User: The target is a transcriptional regulator from Azospirillum sp., possibly just one domain of it.

Target sequence: MKDEALSMAISKAGGVTRLAEALGITTEAVYQWERCPQRRVLAVVAATGGKVKAYQLRPDLYPAPAPRKRRAPLDTPKQQSAQP

Starting nanobody, numbered sequentially along the chain: EVQLVESGGGLVQPGGSLRLSCAASGRTDSIIAMGWYRQAPGKGRELVAGILVRDGITGYADSVKGRFTISRDNAKNTLYLQMNSLRPEDTAVYYCAFEDGSYNSDSDNSNDYWGQGTLVTVSS

Predicted complex (target, then binder):
């Protein structure tokens, strides 16, 4: 079952074939993704024209933007750099 | 291998502008995407802007949309970030990253290349 944010990114890019073409990878690779791979987040965000965000695709790696009130800093610098 | 060197950071007043550069050396023919990230002290890393090599499509974080512009030169060895209308919350170390598509591996063992960062401070 595909992740909801990844499914949205595929839709915004125009489908699996179009996304694969934009990234220069195979459609088989995109079909196998259950969630956006960590190292494809940059390319996928760009392919949607920024309509789907890094923190939507991988909230475990990228914190959501703070609301107008200040958020507690839950993520550590190690988490952002270490990527599981 | 690709080596990335960021430059163009510095101290600027609110409302000011800076242009960051990211010079790439080495083999870049397998790079599929390029981008800018930033990290403020004590905060998480944020993807600021990205561009696809193949068709030039760009994407921006909402926090910078309309103020920052990502671009690259025709030689494909330099990535730019034009930053206008700077705010104190833009203060961060800015990193460029290049995504390599040549090994088509989707594991967390990344083929991304990262620079050492350039500091941008927006303060009166």
């Amino acid at each position: 079952m595909k992740d909801e944010a990844l499914s949205m990114a595929i839709s915004k890019a125009g489908g699996v074939t179009r996304l694969a073409e934009a990234l220069g990878i195979t459609t088989e690779a995109v079909y196998q993704w259950e969630r956006c791979p960590q190292r494809r987040v940059l390319a996928v965000v760009a392919a949607t024209g920024g309509k789907v965000k890094a923190y939507q695709l991988r909230p475990d790696l990228y914190p959501a933007p703070a609301p107008r009130k200040r958020r507690a800093p839950l993520d550590t610098p190690k988490q952002q750099s270490a990527q599981p | 291998e690709v080596q990335l060197v960021e430059s163009g950071g510095g101290l600027v007043q609110p409302g000011g502008s800076l242009r960051l550069s990211c010079a790439a050396s080495g083999r870049t023919d397998s790079i599929i995407a390029m981008g800018w990230y930033r990290q403020a002290p004590g905060k998480g890393r944020e993807l600021v802007a990205g561009i696809l090599v193949r068709d030039g499509i760009t994407g921006y974080a909402d926090s910078v949309k309309g103020r920052f512009t990502i671009s690259r030169d025709n030689a494909k060895n330099t990535l730019y970030l034009q930053m206008n209308s700077l705010r104190p919350e833009d203060t961060a170390v800015y990193y460029c990253a290049f995504e390599d598509g040549s090994y088509n591996s989707d594991s967390d063992n990344s083929n991304d290349y990262w620079g050492q960062g350039t500091l941008v401070t927006v303060s009166s």

All structures and binding outcomes here are computed, not measured.

What does mutating the binder's Glu99 to Tyr, in CDR3, do?

Expert: Predicted affinity is far lower. Glu99 rests against the target's Arg40 and hydrogen-bonds to the backbone of its Ala43, whereas the Tyr variant has no reliable placement. Losing an acid beside an arginine, adding bulk, or both may be responsible.

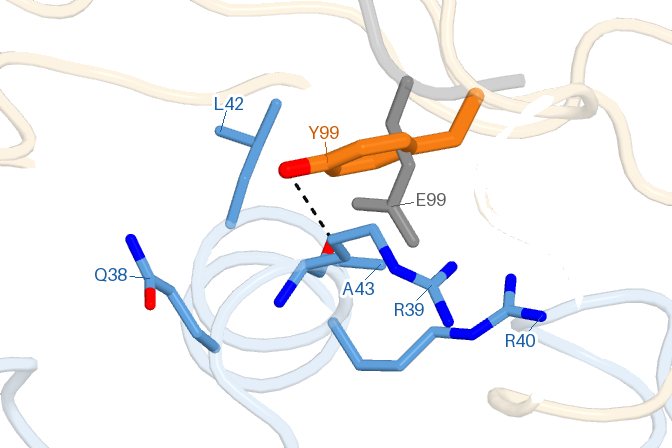
Glu99 to Tyr near the target's Arg39, Arg40 and Ala43, with the old side chain gray, the new one orange and target residues blue. In every panel, a dashed line is a polar contact in that particular model; the text counts only contacts that most of the models share.

User: And Glu99 to Trp?

Expert: This too is predicted to bind much more weakly, and no dependable complex emerges. Like Tyr, Trp puts a large uncharged ring beside the target's Arg40, suggesting that aromatics suit this spot poorly.

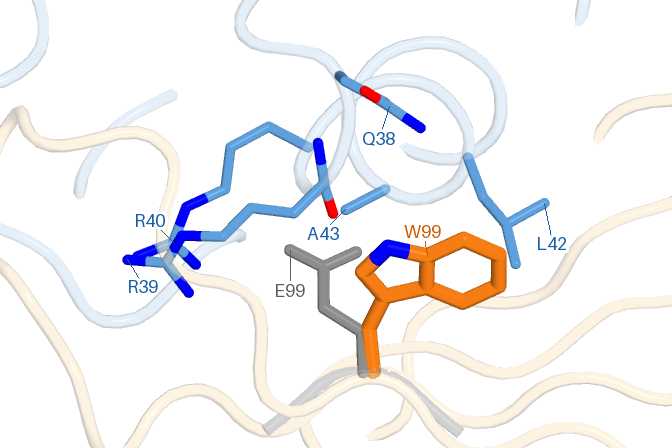
Glu99 to Trp, with the target's Arg39, Arg40 and Ala43.

User: What about Glu99 to Asp?

Expert: The predicted effect is positive. Asp99 gives up the hydrogen bond to the target's Ala43 but forms a salt bridge with Arg40 and touches Arg39. The shorter acid probably positions its charge better. The binder's Tyr37 also gains a hydrogen bond to the target's Tyr62, and binder Tyr103 settles against target Arg39. This variant becomes the parent.

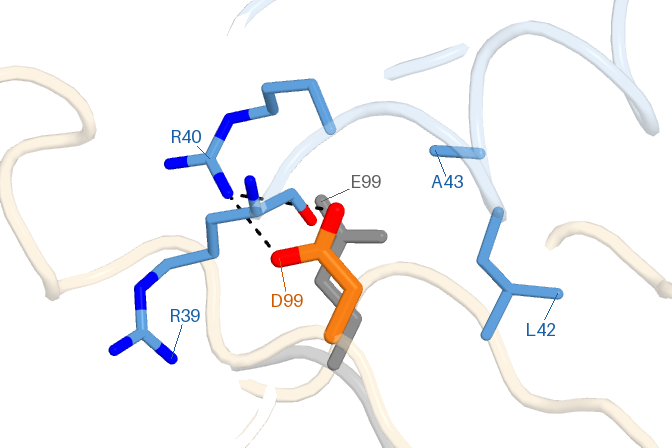
Glu99 to Asp beside the target's Arg39 and Arg40.

User: Further along CDR3, what does Asn111 to Gln do?

Expert: Predicted affinity is essentially unchanged. Asn111 only grazes the target's Gln38 and Arg39, and Gln makes no lasting contact, so little seems to be at stake. The parent stays.

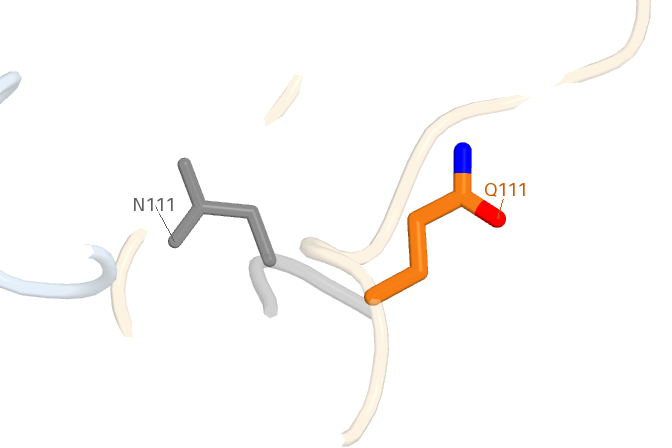
Asn111 to Gln, with the parent overlaid on the new pose and no target residue near enough to draw.

User: And Asn111 to Asp?

Expert: Again the predicted effect is neutral, and the mutation is dropped. Asp111 finds no stable partner. The binder's Arg45, Asp106 and Tyr113 pick up contacts with the target's Tyr62, Pro37 and Arg39 respectively, without evident benefit.

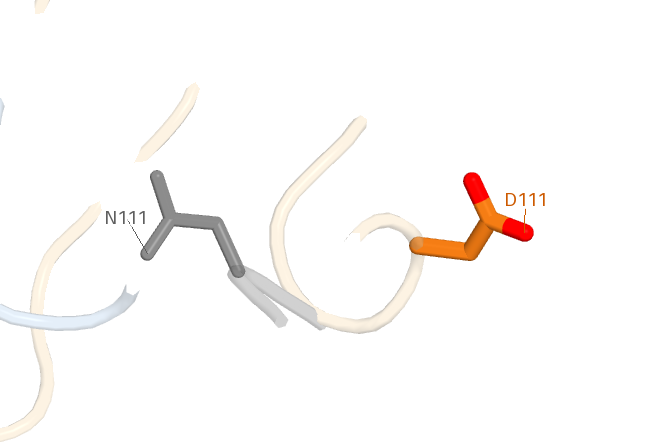
Asn111 to Asp, with the parent overlaid on the new pose and the target too distant to draw.

User: How does Ser110 to Asp, next door, fare?

Expert: It is about as likely to bind as the parent, by the model, and is not kept. Ser110 brushes the target's Gln38 and Arg39, while Asp brushes only Gln38, leaving its charge unpaired.

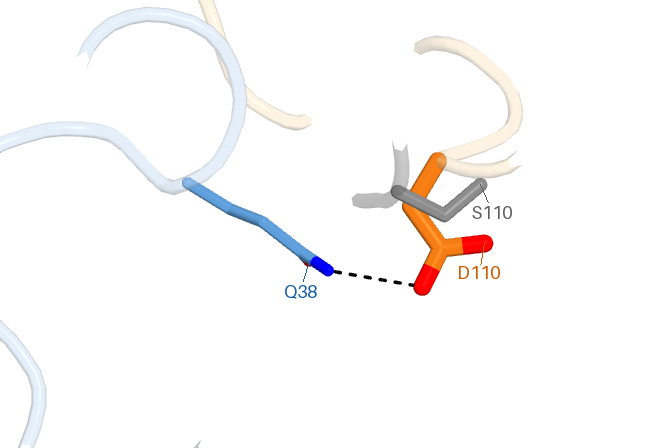
Ser110 to Asp near the target's Gln38.

User: In CDR2, what happens with Gly50 to Lys?

Expert: The predicted effect is strongly negative. Gly50 lightly touches the target's Leu42 and Ala46, and with Lys the binder finds no convincing pose. There is probably no room for a long, charged side chain against this nonpolar helix face.

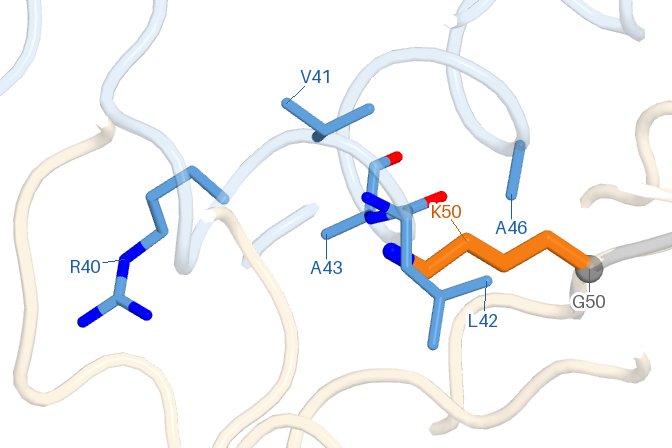
Gly50 to Lys, overlaid on the parent's pose, with the target's Leu42, Ala43 and Ala46.

User: Suppose Ile57 to Tyr and Gly59 to Gln in CDR2 come with Asp99 to Glu and Asp100 to Tyr in CDR3.

Expert: That variant is far less likely to bind, by the model, and its placement is uncertain. The parent's Ile57 and Gly59 skim the target around Ala46, and its Asp100 skims Arg39 and Arg40. Reverting to Glu99 undoes an earlier gain, but the starting design docks with it, so the other mutations probably contribute.

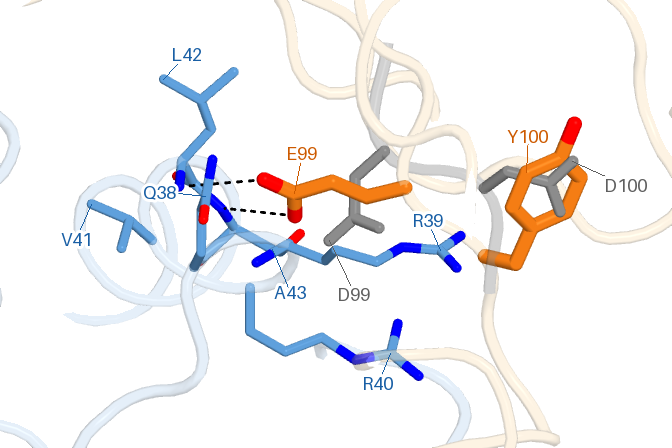
Asp99 to Glu and Asp100 to Tyr, with the target's Arg39, Arg40 and Ala43.

User: What about Arg54 to Gln, Ile57 to Ser, Asp99 to Tyr and Asp100 to Gln?

Expert: Predicted affinity is much lower, with no trustworthy pose. Tyr99 removes the acid paired with the target's Arg40 and is already damaging alone, so it may suffice as an explanation. The other positions make only glancing contacts in the parent, and their effects cannot be separated.

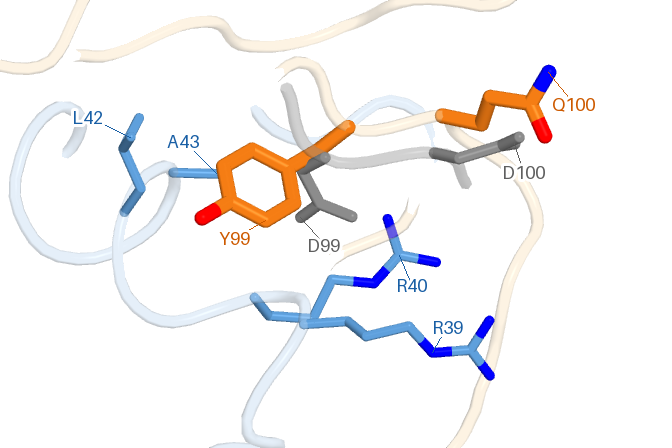
Asp99 to Tyr and Asp100 to Gln beside the target's Arg39 and Arg40.

User: And Met34 to Lys in CDR1, with Tyr103 to Asn, Asn109 to Thr and Asn111 to Pro in CDR3?

Expert: The predicted effect is negligible, so the parent stands. Asn103 keeps Tyr's contact with the target's Arg39 and its backbone hydrogen bond to Arg40, suggesting the ring is dispensable. Thr109 adds hydrogen bonding to Arg39, while Lys34 and Pro111 stay peripheral. Possibly offsetting that gain, binder Tyr37 loses its hydrogen bond to target Tyr62, and Asp99 its contact with Arg39.

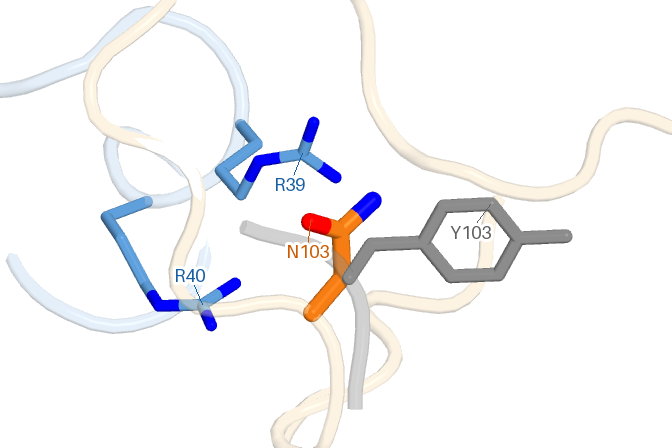
Tyr103 to Asn, with the target's Arg39 and Arg40.

User: What comes of Ile57 to Arg, Tyr103 to Ser, Ser110 to Asp and Asn111 to Gln together?

Expert: This variant is predicted to bind more tightly and becomes the parent. Where Ile57 only skimmed the target, Arg57 lies against Ala47 and hydrogen-bonds to its backbone, at a helix end where positive charge is often welcome. Asp110 now meets the target's Gln38 and forms a salt bridge with Arg39. Ser103 and Gln111 touch only lightly, but the binder's Ser102 gains hydrogen bonds to Arg39 and Arg40. Asp110 and Gln111 are each neutral alone, so the gain may come from the other mutations or from the combination.

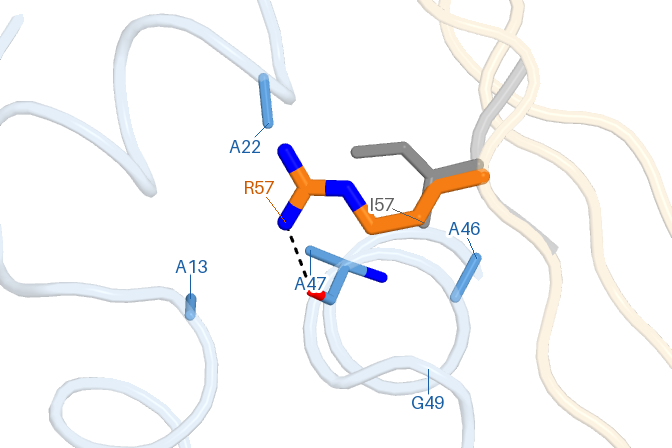
Ile57 to Arg near the target's Ala46, Ala47 and Gly49.

User: On that parent, what does Met34 to Glu do?

Expert: Predicted affinity is higher, making this the new parent. Met and Glu both just graze the target's Leu42, so direct contacts do not explain it; the effect may be indirect. The binder's Ile32 gains contact with the target's Arg40, and its Ser103 and Asn109 hydrogen-bond to Arg39, while its Ser102 and Tyr37 lose their hydrogen bonds to the target.

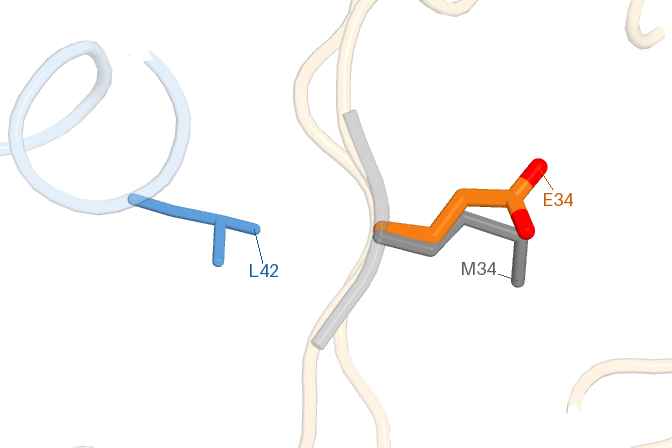
Met34 to Glu near the target's Leu42.

User: How about Arg54 to Tyr, Arg57 to Leu, Asp108 to Thr and Asn109 to Leu?

Expert: The predicted effect is severely negative, and no credible complex forms. In this parent, Arg54 and Arg57 hydrogen-bond to the target's backbone at Glu21 and Ala47. Asp108 forms salt bridges with the target's Arg35 and Arg58, and Asn109 pairs backbone to backbone with Arg39. Removing so many polar side chains plausibly explains the drop, though no single mutation can be blamed.

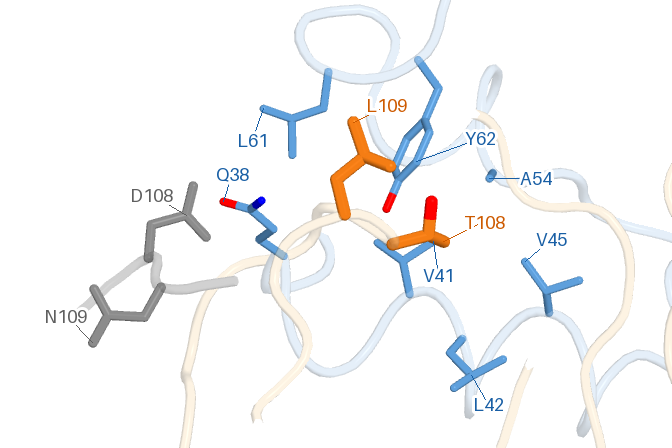
Asp108 to Thr and Asn109 to Leu, overlaid on the parent's pose, with the target's Gln38, Leu42 and Tyr62.

User: What does Ala33 to Trp do in CDR1?

Expert: It is predicted to bind far more weakly, with no settled pose. Ala33 nestles against the target's Leu42 and Ala43, a fit that probably leaves no space for an indole ring.

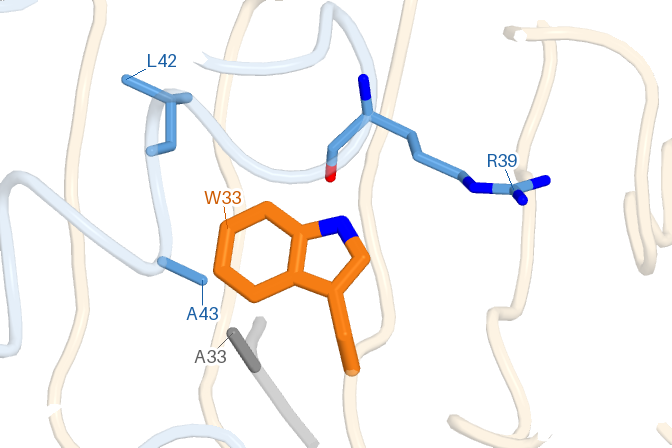
Ala33 to Trp, with the target's Arg39, Leu42 and Ala43.

User: And Glu34 to Asp, Arg57 to His, Asp110 to Ala and Gln111 to His?

Expert: Predicted affinity is sharply lower. His57 loses Arg's hydrogen bond to the target's Ala47, and Ala110 loses the one Asp makes to Gln38 in this parent. Gln111 now bonds to the target's Arg39 backbone and lies against Leu42, whereas His hardly reaches Arg39. Asp34 remains marginal. The binder's Asp108 and Asn109 also shed hydrogen bonds, and a new salt bridge from its Asp100 to Arg39 apparently cannot compensate.

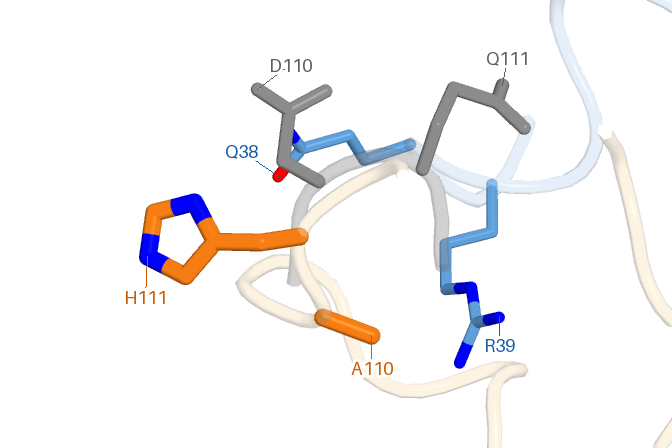
Gln111 to His and Asp110 to Ala, with the parent overlaid on the new pose, beside the target's Gln38 and Arg39.

User: What about Ser105 to Glu in CDR3?

Expert: Predicted affinity barely moves, and the parent is retained. Ser105 sits against the target's Pro37 and Arg39; Glu instead hydrogen-bonds to Trp33 and forms a salt bridge with Arg40. The exchange seems to be an even one.

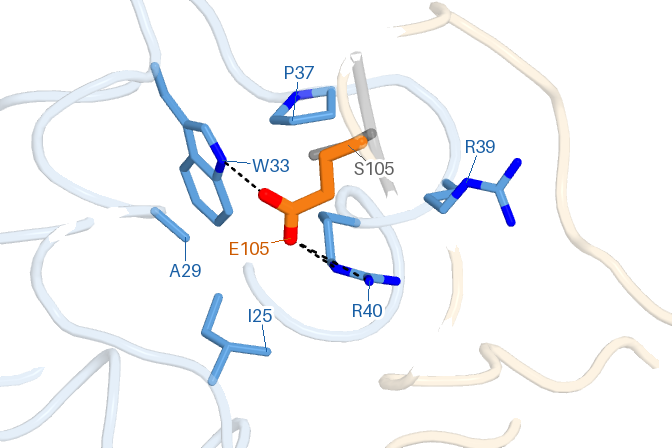
Ser105 to Glu among the target's Trp33, Pro37, Arg39 and Arg40.

User: And Gly101 to Asp, in the same loop?

Expert: This variant is less likely to bind, by the model. Gly101 makes a backbone hydrogen bond to the target's Arg40, while Asp only brushes Arg40 and Gly24. The binder's Asp100 and Ser102 gain bonds to the Arg39–Arg40 stretch, but its Ser103 and Ile32 lose contacts there. Glycine may permit a loop shape that Asp disturbs.

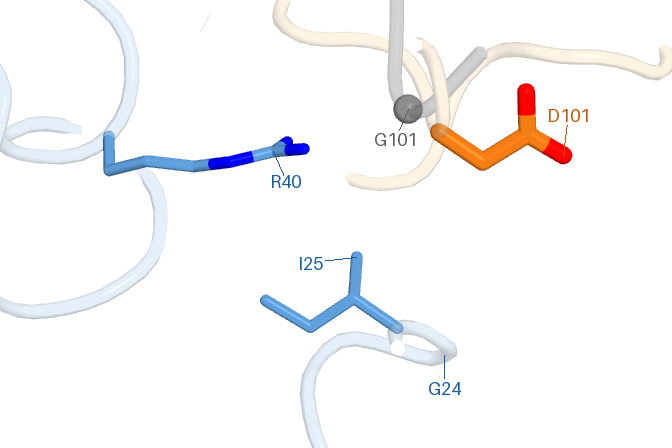
Gly101 to Asp, with the target's Gly24, Ile25 and Arg40.

User: What does Gln111 to His do by itself?

Expert: The predicted effect is negative. His keeps Gln's hydrogen bond to the target's Arg39 backbone and its contacts with Arg39 and Leu42, so the cause is not evident locally. Elsewhere, the binder's Lys65 approaches the target's Lys53, which may be repulsive, and a backbone bond to Arg40 shifts from Gly101 to Asp100.

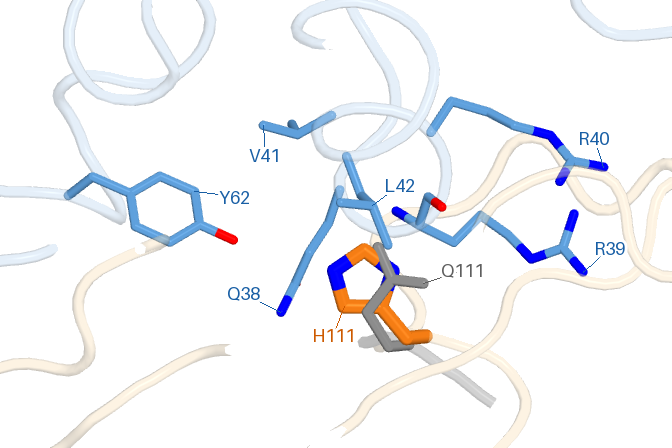
Gln111 to His near the target's Gln38, Arg39 and Leu42.

User: And Ile32 to Leu, Ile51 to Leu, Leu52 to Arg and Asp100 to Tyr?

Expert: Predicted affinity is far lower, and the binder has no reliable position. The parent's Ile32 contacts the target's Leu23 and Arg40, while its Leu52 fills a nonpolar patch formed by Ala22, Ala43, Ala46 and Ala47. Ile51 and Asp100 hardly touch. Burying Arg in that patch is a plausible cause, though it is not tested alone.

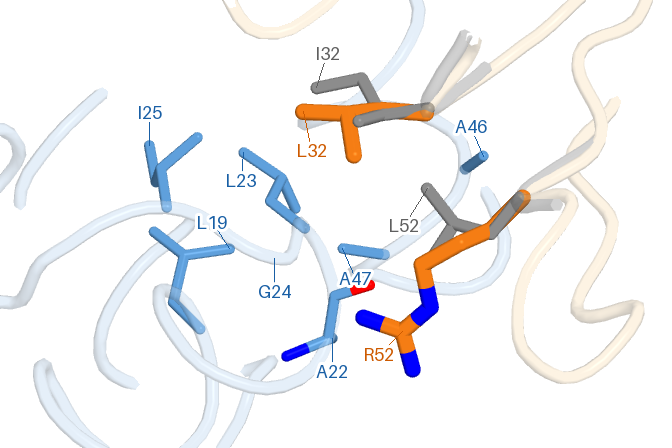
Leu52 to Arg and Ile32 to Leu, overlaid on the parent's pose, with the target's Ala22, Leu23, Ala46 and Ala47.

User: Which design is best overall?

Expert: The current parent, which is predicted to bind far more tightly than the start, with a confidently modelled interface. It carries Met34 to Glu, Ile57 to Arg, Glu99 to Asp, Tyr103 to Ser, Ser110 to Asp and Asn111 to Gln.

Its sequence is: EVQLVESGGGLVQPGGSLRLSCAASGRTDSIIAEGWYRQAPGKGRELVAGILVRDGRTGYADSVKGRFTISRDNAKNTLYLQMNSLRPEDTAVYYCAFDDGSSNSDSDNDQDYWGQGTLVTVSS

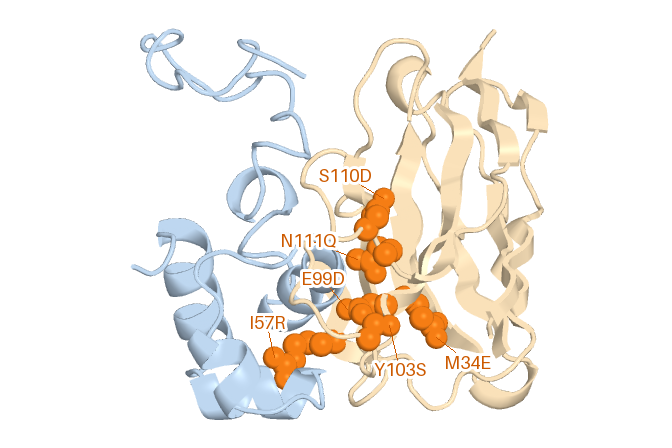
The final complex, with the target pale blue, the binder pale orange and side chains that differ from the start as orange spheres.

User: So what does this target want from a binder?

Expert: The predictions favor a close nonpolar fit on its helices, with binder Ile32, Ala33, Leu47 and Leu52 covering the surface around target Leu23, Leu42 and Ala46, and Gly50 staying small. Around the edge, binder Arg54 and Arg57 bond to the target's backbone, while the framework's Tyr37 meets target Tyr62, and its Tyr60 and Asp62 hold target Lys53.

In CDR3, they favor short acids facing the target's arginines: Asp99 with Arg40, Asp108 with Arg35 and Arg58, and Asp112 with Arg39. The binder's Gly101, Ser103, Asn109, Asp110 and Gln111 add hydrogen bonds along target Gln38 to Arg40. Glu34 is favored too, for unclear reasons.

They disfavor aromatics at binder position 99, Trp at 33, Lys at 50, Asp at 101 and His at 111. Extra negative charge is not enough in itself, since even a new salt bridge can leave predicted affinity unchanged.